# Minibinder variants against bacterial hypoxanthine phosphoribosyltransferase

The target is a bacterial hypoxanthine phosphoribosyltransferase, an enzyme of purine salvage. Its site for the 67-residue minibinder consists of an exposed strand edge, the loops at either end, and a neighbouring helix rich in hydrophobic side chains. All structures and outcomes here are computed, not measured.

Target sequence: MDGCGGFVNRHTLADYISEESISEKVAELAEKINNDFAGRDLLVVGVLKGSFIFMADLVRKLDKPVVETAFITVSSYKGASTKSSGSVQLVCDIDKPLKDKCVLLVEDIVDTGYTINYLTKMLKVRDPDYVGVCTLLDKPSRRIMDFTPDYIGFSIPDKFVVGYGLDYDGRYRNLADVRVVEFQ

Starting binder: WRLTLDIDEKELSVYNLRTGEESKFTGETFEEVFDKARKEYGEPSKELDYLFMIFYFIYLEEIAENQ

A model of the two together, with the target as the first chain:
């Protein structure tokens, strides 16, 4: 914006959860998951795109279960212009038997719980031994579904956050830390 | 499975990644579109029925934020 039309979407980023705190928490979660699933077949399902960094860092620290990975991707596409018609796409290619396996869904953030609630139900159709949810961030104040994640990194208040895979308008996913967006 | 919703056309495409088969559903409202898809696929595949529910809630969140 060049100084006369820049009021919409103006924002600043405030420090919130440091890279070091995230790294320590990921190691803590990994240790707990390793202990809970030692010797088991564990399918870790990343809910993309926001979870991709958390998922990668977490999975690389899982060394006691037999780990396989899968993904569910949600995308929005607006075409060639910002106000044109668009589409929403969901891709799910989990095509493995889940009987006798444990399944762990990995999210960047859980707030209302709609998506994760139905993903859990979908996976249970294949009769796994366990389906659980691991989230880096939890916003229980936004919760609509009767649901609590099994592994929680940080419980946060109702703040709009970016970084470590989380975006605002496609931006900031590459930040090493989690920051609060403050609109001006 | 790959589910694609064209917002302007109110068209849901259901694509089977293994077979390459594709079905399309249209209607006057998005609820009608999802109901048609669930009626055709939901009874034979509970998994796909849950995918329709997930996708419908994702769509509602996107529309609610843009309203």
């Amino acid at each position: 914006m060049d100084g006369c039309g820049g009021f919409v979407n103006r924002h600043t980023l405030a420090d919130y959860i440091s890279e070091e705190s995230i790294s320590e928490k990921v190691a803590e979660l990994a240790e707990k998951i390793n202990n809970d699933f030692a010797g088991r077949d564990l399918l870790v399902v990343g809910v993309l795109k926001g979870s991709f960094i958390f998922m990668a860092d977490l999975v690389r620290k899982l060394d006691k279960p037999v780990v396989e990975t899968a993904f569910i991707t949600v995308s929005s596409y607006k075409g060639a212009s910002t106000k044109s018609s668009g589409s929403v796409q969901l891709v799910c290619d989990i095509d493995k038997p889940l009987k006798d396996k444990c399944v762990l869904l990995v999210e960047d953030i859980v707030d209302t719980g709609y998506t994760i609630n139905y993903l859990t139900k979908m996976l249970k159709v294949r009769d796994p031994d366990y389906v659980g949810v691991c989230t880096l961030l939890d916003k229980p104040s936004r919760r609509i579904m009767d649901f609590t994640p099994d592994y929680i990194g940080f419980s946060i208040p109702d703040k709009f956050v970016v970084g470590y895979g989380l975006d605002y308008d496609g931006r900031y996913r590459n930040l090493a830390d989690v920051r609060v967006v403050e609109f001006q | 499975w790959r589910l694609t919703l064209d917002i302007d056309e109110k068209e849901l495409s259901v694509y089977n990644l293994r077979t390459g088969e594709e079905s399309k559903f249209t209607g006057e409202t998005f609820e009608e579109v999802f109901d048609k898809a669930r009626k055709e696929y939901g009874e034979p595949s509970k998994e796909l029925d849950y995918l329709f529910m997930i996708f419908y809630f994702i769509y509602l969140e996107e529309i609610a934020e843009n309203q």

The binder's first strand pairs with the target backbone at Val88, Leu90 and Cys92, while its second helix lies against the target helix bearing Tyr118, Leu119 and Met122. Each candidate makes one replacement in the incumbent, the best binder so far, and only improvements are carried forward.

## The loops beside the strand edge

Candidate 1 carries I7H in the binder loop after strand 1, which leaves predicted binding about as it is. Histidine keeps the backbone hydrogen bond to target Gly86 but loses the close fit that isoleucine has against that residue. Elsewhere, binder Tyr59 comes into contact with target Val88. A main-chain bond can be made by many residue types, which may explain the tolerance. Ile7 stays.

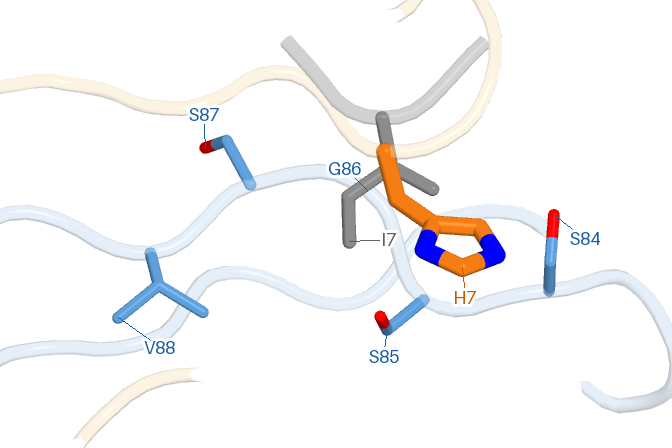
I7H beside target Ser84 through Val88, with the old side chain in gray, the new one in orange and target residues in blue. Only one of the repeated predictions is pictured each time, with dashes for its possible hydrogen bonds; only those that persist from model to model count as bonds in the text.

Candidate 2 makes R18Y in another binder loop and, judged against the incumbent, confers no clear change in predicted binding. Arginine rests against target Asp95 and forms a salt bridge with it, whereas the uncharged tyrosine hardly reaches it. The charge pair seems to contribute little, as is common where water competes for both partners. Arg18 is retained.

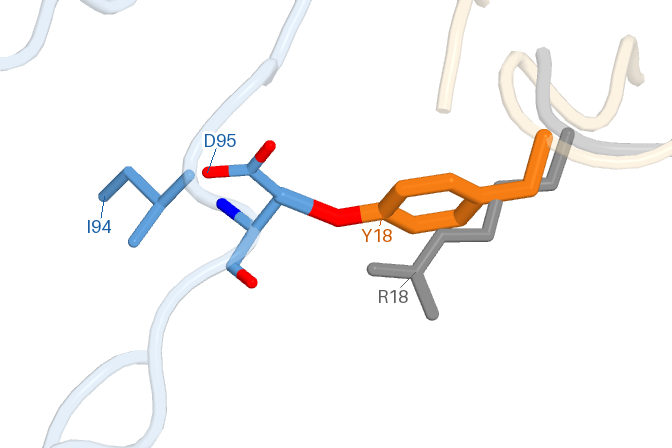
R18Y with target Ile94 and Asp95.

For predicted binding, R18T in candidate 3 is essentially neutral. The short threonine also gives up the salt bridge and only grazes target Asp95. Since two very different side chains can stand in for arginine, this position probably carries little of the interface. The starting design remains the incumbent.

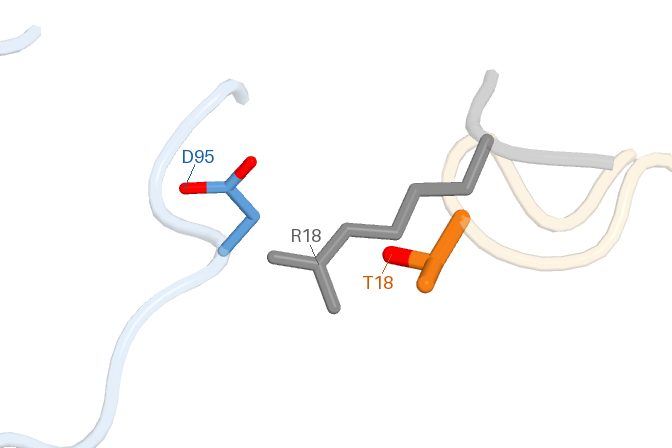
R18T with target Asp95.

## Helix 2 and the hydrophobic face

With E47F in place in helix 2, predicted binding rises for candidate 4. Glutamate touches target Met122 and forms a salt bridge with target Arg126. Phenylalanine trades that bridge for contact with the target's Cys92, Ile94, Met122 and Arg126, although binder Phe57 loses touch with target Tyr114. The patch is largely nonpolar, and even arginine offers a flat surface for a ring, so covering it plausibly outweighs pairing the charge. This candidate becomes the incumbent.

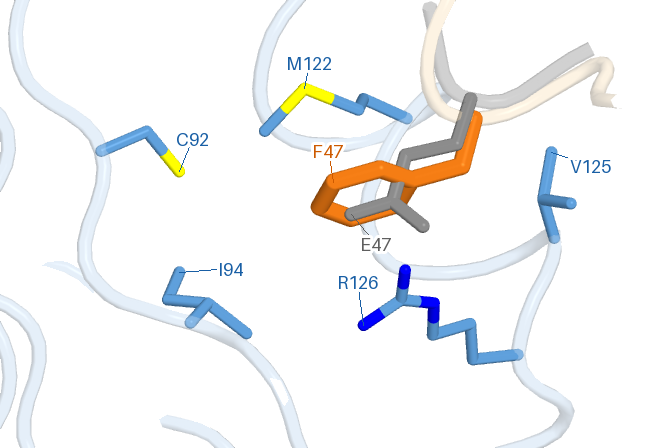
E47F with target Cys92, Ile94, Met122, Val125 and Arg126.

The modelled interaction made by candidate 5, the L51M variant, loses strength against the incumbent. Leucine, a turn further along the binder helix, bridges Leu90 and Cys92 on the target strand and Met122 on the target helix. Methionine holds on to Leu90 alone. Elsewhere, binder Phe57 regains target Tyr114 and binder Glu61 gains a hydrogen bond to target Thr112, but these apparently do not offset the lost bridge. Leu51 stays in the incumbent.

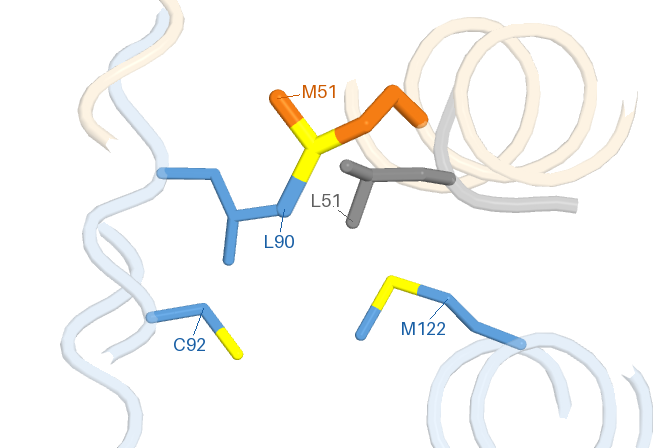
L51M with target Leu90, Cys92 and Met122.

Should F55Q be made, as in candidate 6, recognition of the target is predicted to deteriorate sharply. The phenylalanine ring extends from helix 2 across target Val88, Gln89 and Leu90. With glutamine, the binder cannot be placed reliably on the target, so there are no new contacts to interpret. A polar amide is probably a poor substitute for a broad ring over this greasy stretch of strand. Phe55 is kept.

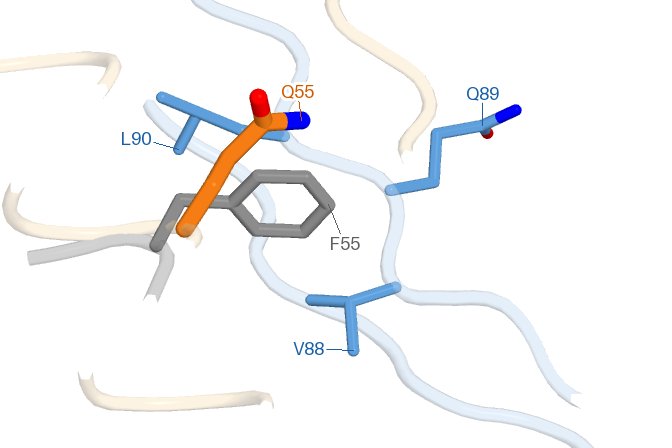
F55Q with target Val88, Gln89 and Leu90.

## Helix 1 and the paired strand

Candidate 7 carries F30I in the binder's first helix, which strengthens predicted binding. Neither phenylalanine nor isoleucine makes lasting contact with the target. Elsewhere, binder Asp8 gains a hydrogen bond to target Ser84, and binder Phe47 moves off target Ile94. These shifts do not clearly explain the gain, which may arise from the binder's internal packing. F30I is carried forward with E47F.

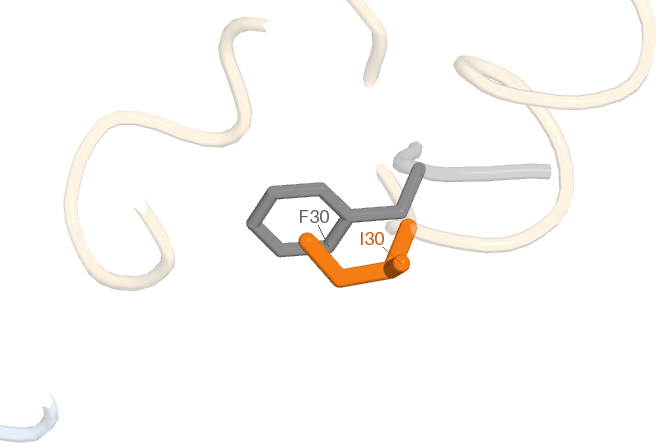
F30I, with no target residue near enough to be drawn.

Judged against the incumbent, L3T in candidate 8 confers greatly diminished predicted binding. Threonine keeps strand 1's backbone pairing with target Leu90 and adds a side-chain hydrogen bond to that residue's backbone. Around it, the interface rearranges. Binder Trp1 settles against target Leu90, Cys92 and Met122, while the binder's Ile7, Lys46 and Phe47 part from the target's Ser85, Val125 and Arg126, respectively.

One reading is that leucine supplies nonpolar bulk that holds the binder's strand and helix in position, a job the added hydrogen bond cannot do. Leu3 stays.

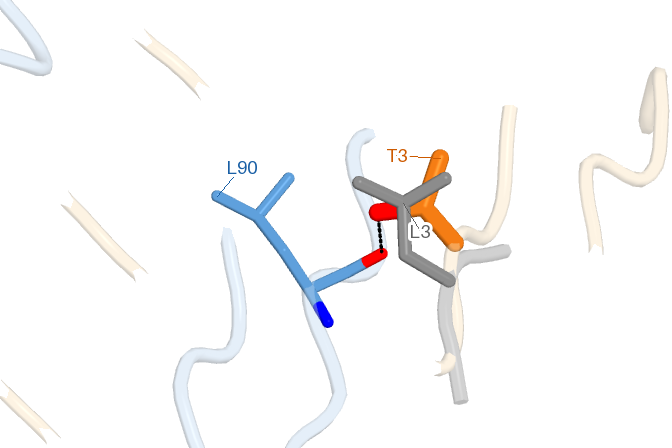
L3T with target Leu90.

## Helix against helix

For predicted binding, Y50Q in candidate 9 is detrimental. Tyrosine spreads along the target helix over Tyr118, Lys121, Met122 and Val125, while glutamine reaches only Met122. The smaller footprint may contribute in this background, though the contacts alone do not establish that a ring is required. Tyr50 is retained.

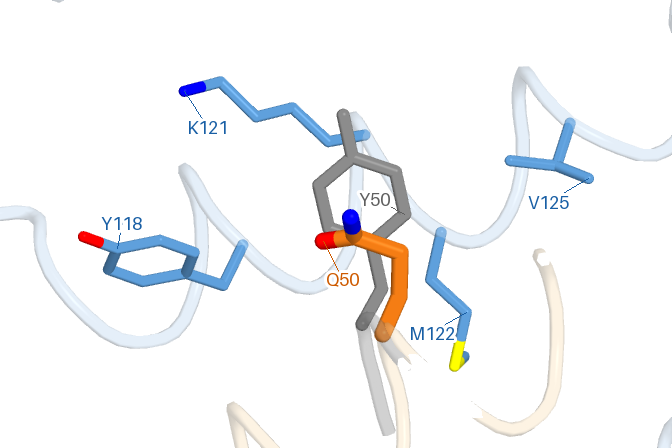
Y50Q with target Tyr118, Lys121, Met122 and Val125.

With I54A in place, predicted binding rises for candidate 10. Isoleucine meets target Tyr118, Leu119 and Met122. Alanine keeps only Leu119, and binder Ile58 newly reaches target Thr115. Alanine suits a helix better than β-branched isoleucine does, and removing the branch close to the backbone may let the two helices settle together. I54A joins E47F and F30I in the incumbent.

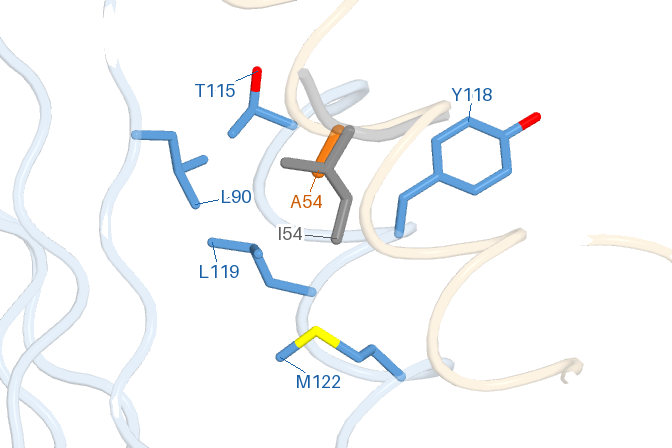
I54A with target Leu90, Thr115, Tyr118, Leu119 and Met122.

## Along the target strand

The modelled interaction made by candidate 11, the L17R variant, keeps roughly the strength of the incumbent. Leucine in this binder loop only brushes target Val91 and Cys92. Arginine makes firmer contact with Val91, presumably through its aliphatic stem, but forms no salt bridge with nearby target Asp93. The position appears peripheral, and Leu17 stays.

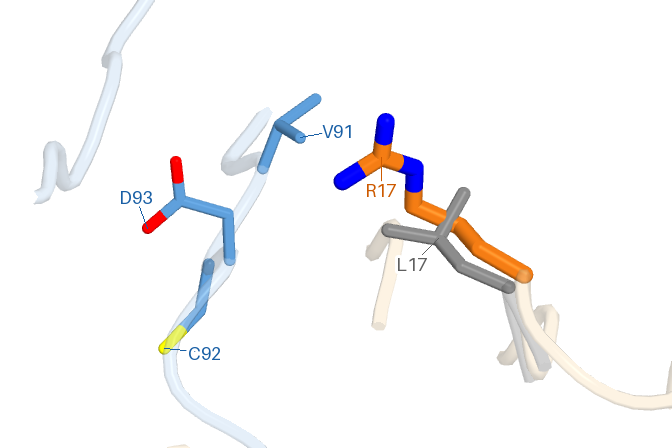
L17R with target Val91, Cys92 and Asp93.

Should L5I be made, as in candidate 12, recognition of the target is expected to continue much as before. Both residues pair with target Val88 through the backbone of strand 1, and binder Ile7 picks up a contact with target Ser87. Isoleucine matches leucine in size and hydrophobicity and sits comfortably in strands, which likely makes the two interchangeable here. Leu5 is kept.

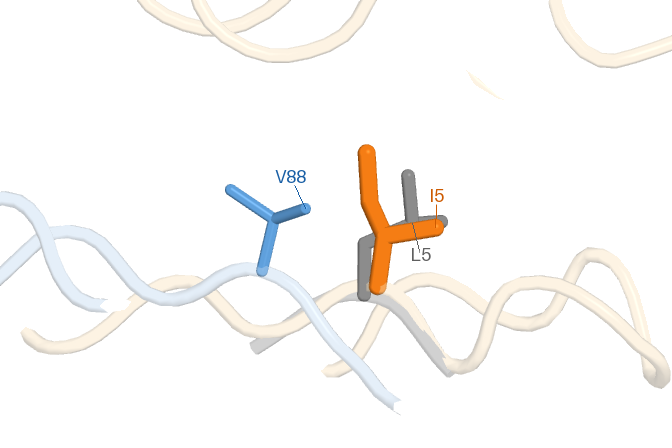
L5I with target Val88.

## Between the target's helix and strand

Candidate 13 carries A54Y in binder helix 2, which leaves predicted binding about as it is. Where alanine touches only target Leu119, tyrosine also reaches target Leu90, Thr115 and Tyr118. Binder Phe47 regains target Ile94, and binder Glu61 no longer sits near the like charge of target Asp111. In exchange, binder Tyr50 and Ile58 lose target Tyr118 and Thr115, respectively.

The gains and losses seem to cancel. Because a large ring is tolerated, isoleucine's drawback here is more likely its shape than its size. Ala54 stays.

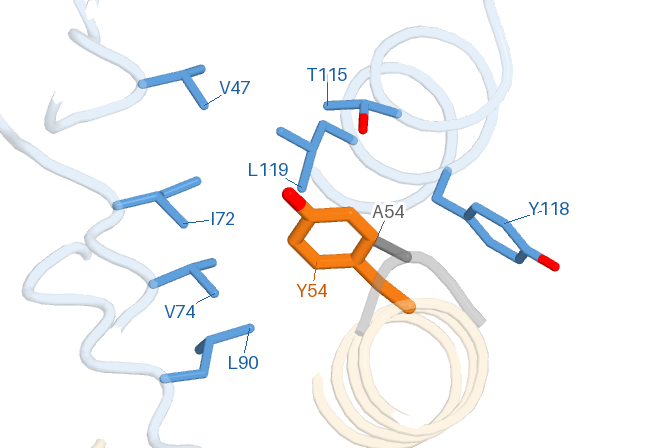
A54Y with target residues including Val74, Leu90, Thr115, Tyr118 and Leu119.

Judged against the incumbent, Y50D in candidate 14 confers no clear change in predicted binding. Aspartate keeps target Lys121 and Met122 but gives up target Tyr118 and Val125, and binder Lys46 comes close to the similarly charged Lys121. A negative charge near these lysines might compensate for the missing ring in a way glutamine cannot, although no salt bridge appears. This candidate also carries Ala54, unlike the Y50Q variant, so the cause of the difference is uncertain. Tyr50 is retained.

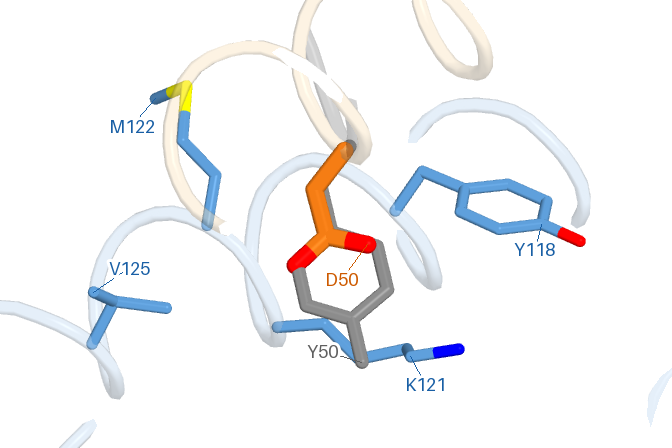
Y50D with target Tyr118, Lys121, Met122 and Val125.

For predicted binding, F47Y in candidate 15 is about neutral. The ring still lies against target Met122 and Arg126 and now meets target Val125, while the hydroxyl forms a hydrogen bond to the backbone of target Ile94. That bond may only repay the cost of taking the hydroxyl out of water, leaving the shared ring as the useful feature. Phe47 stays.

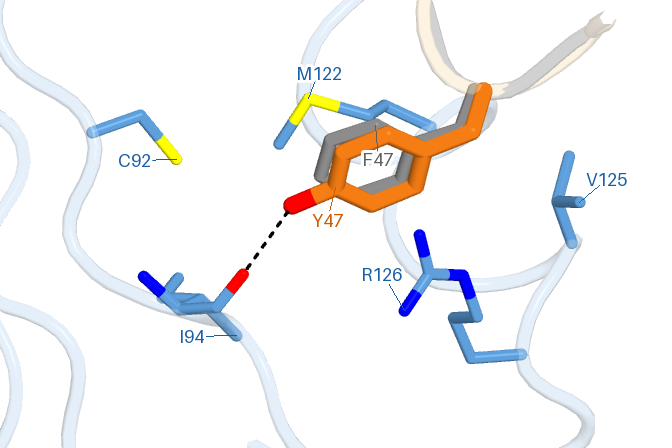
F47Y with target Cys92, Ile94, Met122, Val125 and Arg126.

With L51M in place, this time alongside binder Ile30 and Ala54, predicted binding rises for candidate 16. Methionine now preserves leucine's whole bridge across target Leu90, Cys92 and Met122. In addition, the binder's Leu5, Ala54 and Ile58 gain packing contacts with the target's Val88, Tyr118 and Leu90, respectively.

The contrast with candidate 5 shows how much a replacement can depend on its surroundings. The alanine one turn away may give flexible methionine room to fit, but no variant separates its influence from that of F30I. L51M is carried forward.

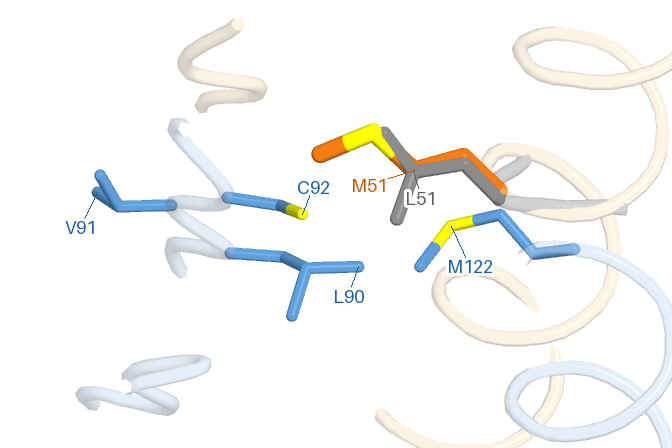
L51M with target Leu90, Val91, Cys92 and Met122.

## The whole interface

Candidate 16, combining F30I, E47F, L51M and I54A, is the best design overall. Its predicted binding is far better than that of the start, and its interface is modelled with confidence.

Final binder: WRLTLDIDEKELSVYNLRTGEESKFTGETIEEVFDKARKEYGEPSKFLDYMFMAFYFIYLEEIAENQ

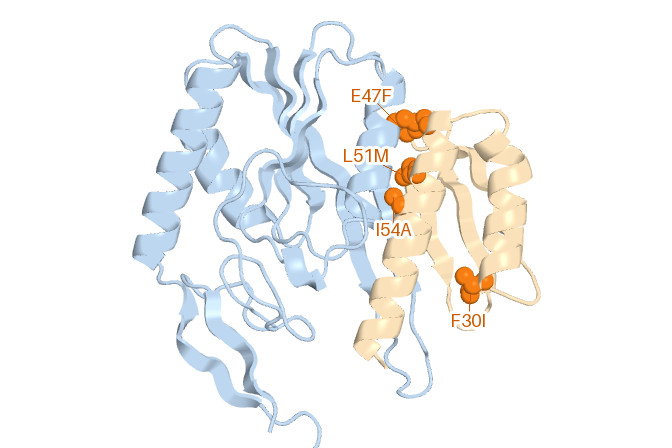
The final complex, with the target in pale blue, the binder in pale orange and the side chains changed by F30I, E47F, L51M and I54A as orange spheres.

The predictions favor a binder that pairs its backbone with the target from Gly86 to Cys92, using binder positions 1, 3, 5 and 7, and covers the adjacent hydrophobic face with a helix. Within the binder, they favor leucine at 3, phenylalanine at 55 and an aromatic ring at 47. Position 51 does best with a nonpolar side chain that spans the target's strand and helix, with methionine preferred only in the background containing Ile30 and Ala54. Position 54 accepts alanine or tyrosine, and isoleucine is favored over phenylalanine at 30, away from the target.

The replacements most to be avoided are the polar ones at binder positions 3 and 55, even where a hydrogen bond is gained. Isoleucine at 54 and glutamine at 50 are also disfavored, though aspartate can stand in for Tyr50 in the background tested. The replacements tried at binder positions 5, 7, 17 and 18 make little predicted difference, and neither of the starting salt bridges, to target Asp95 and Arg126, appears necessary.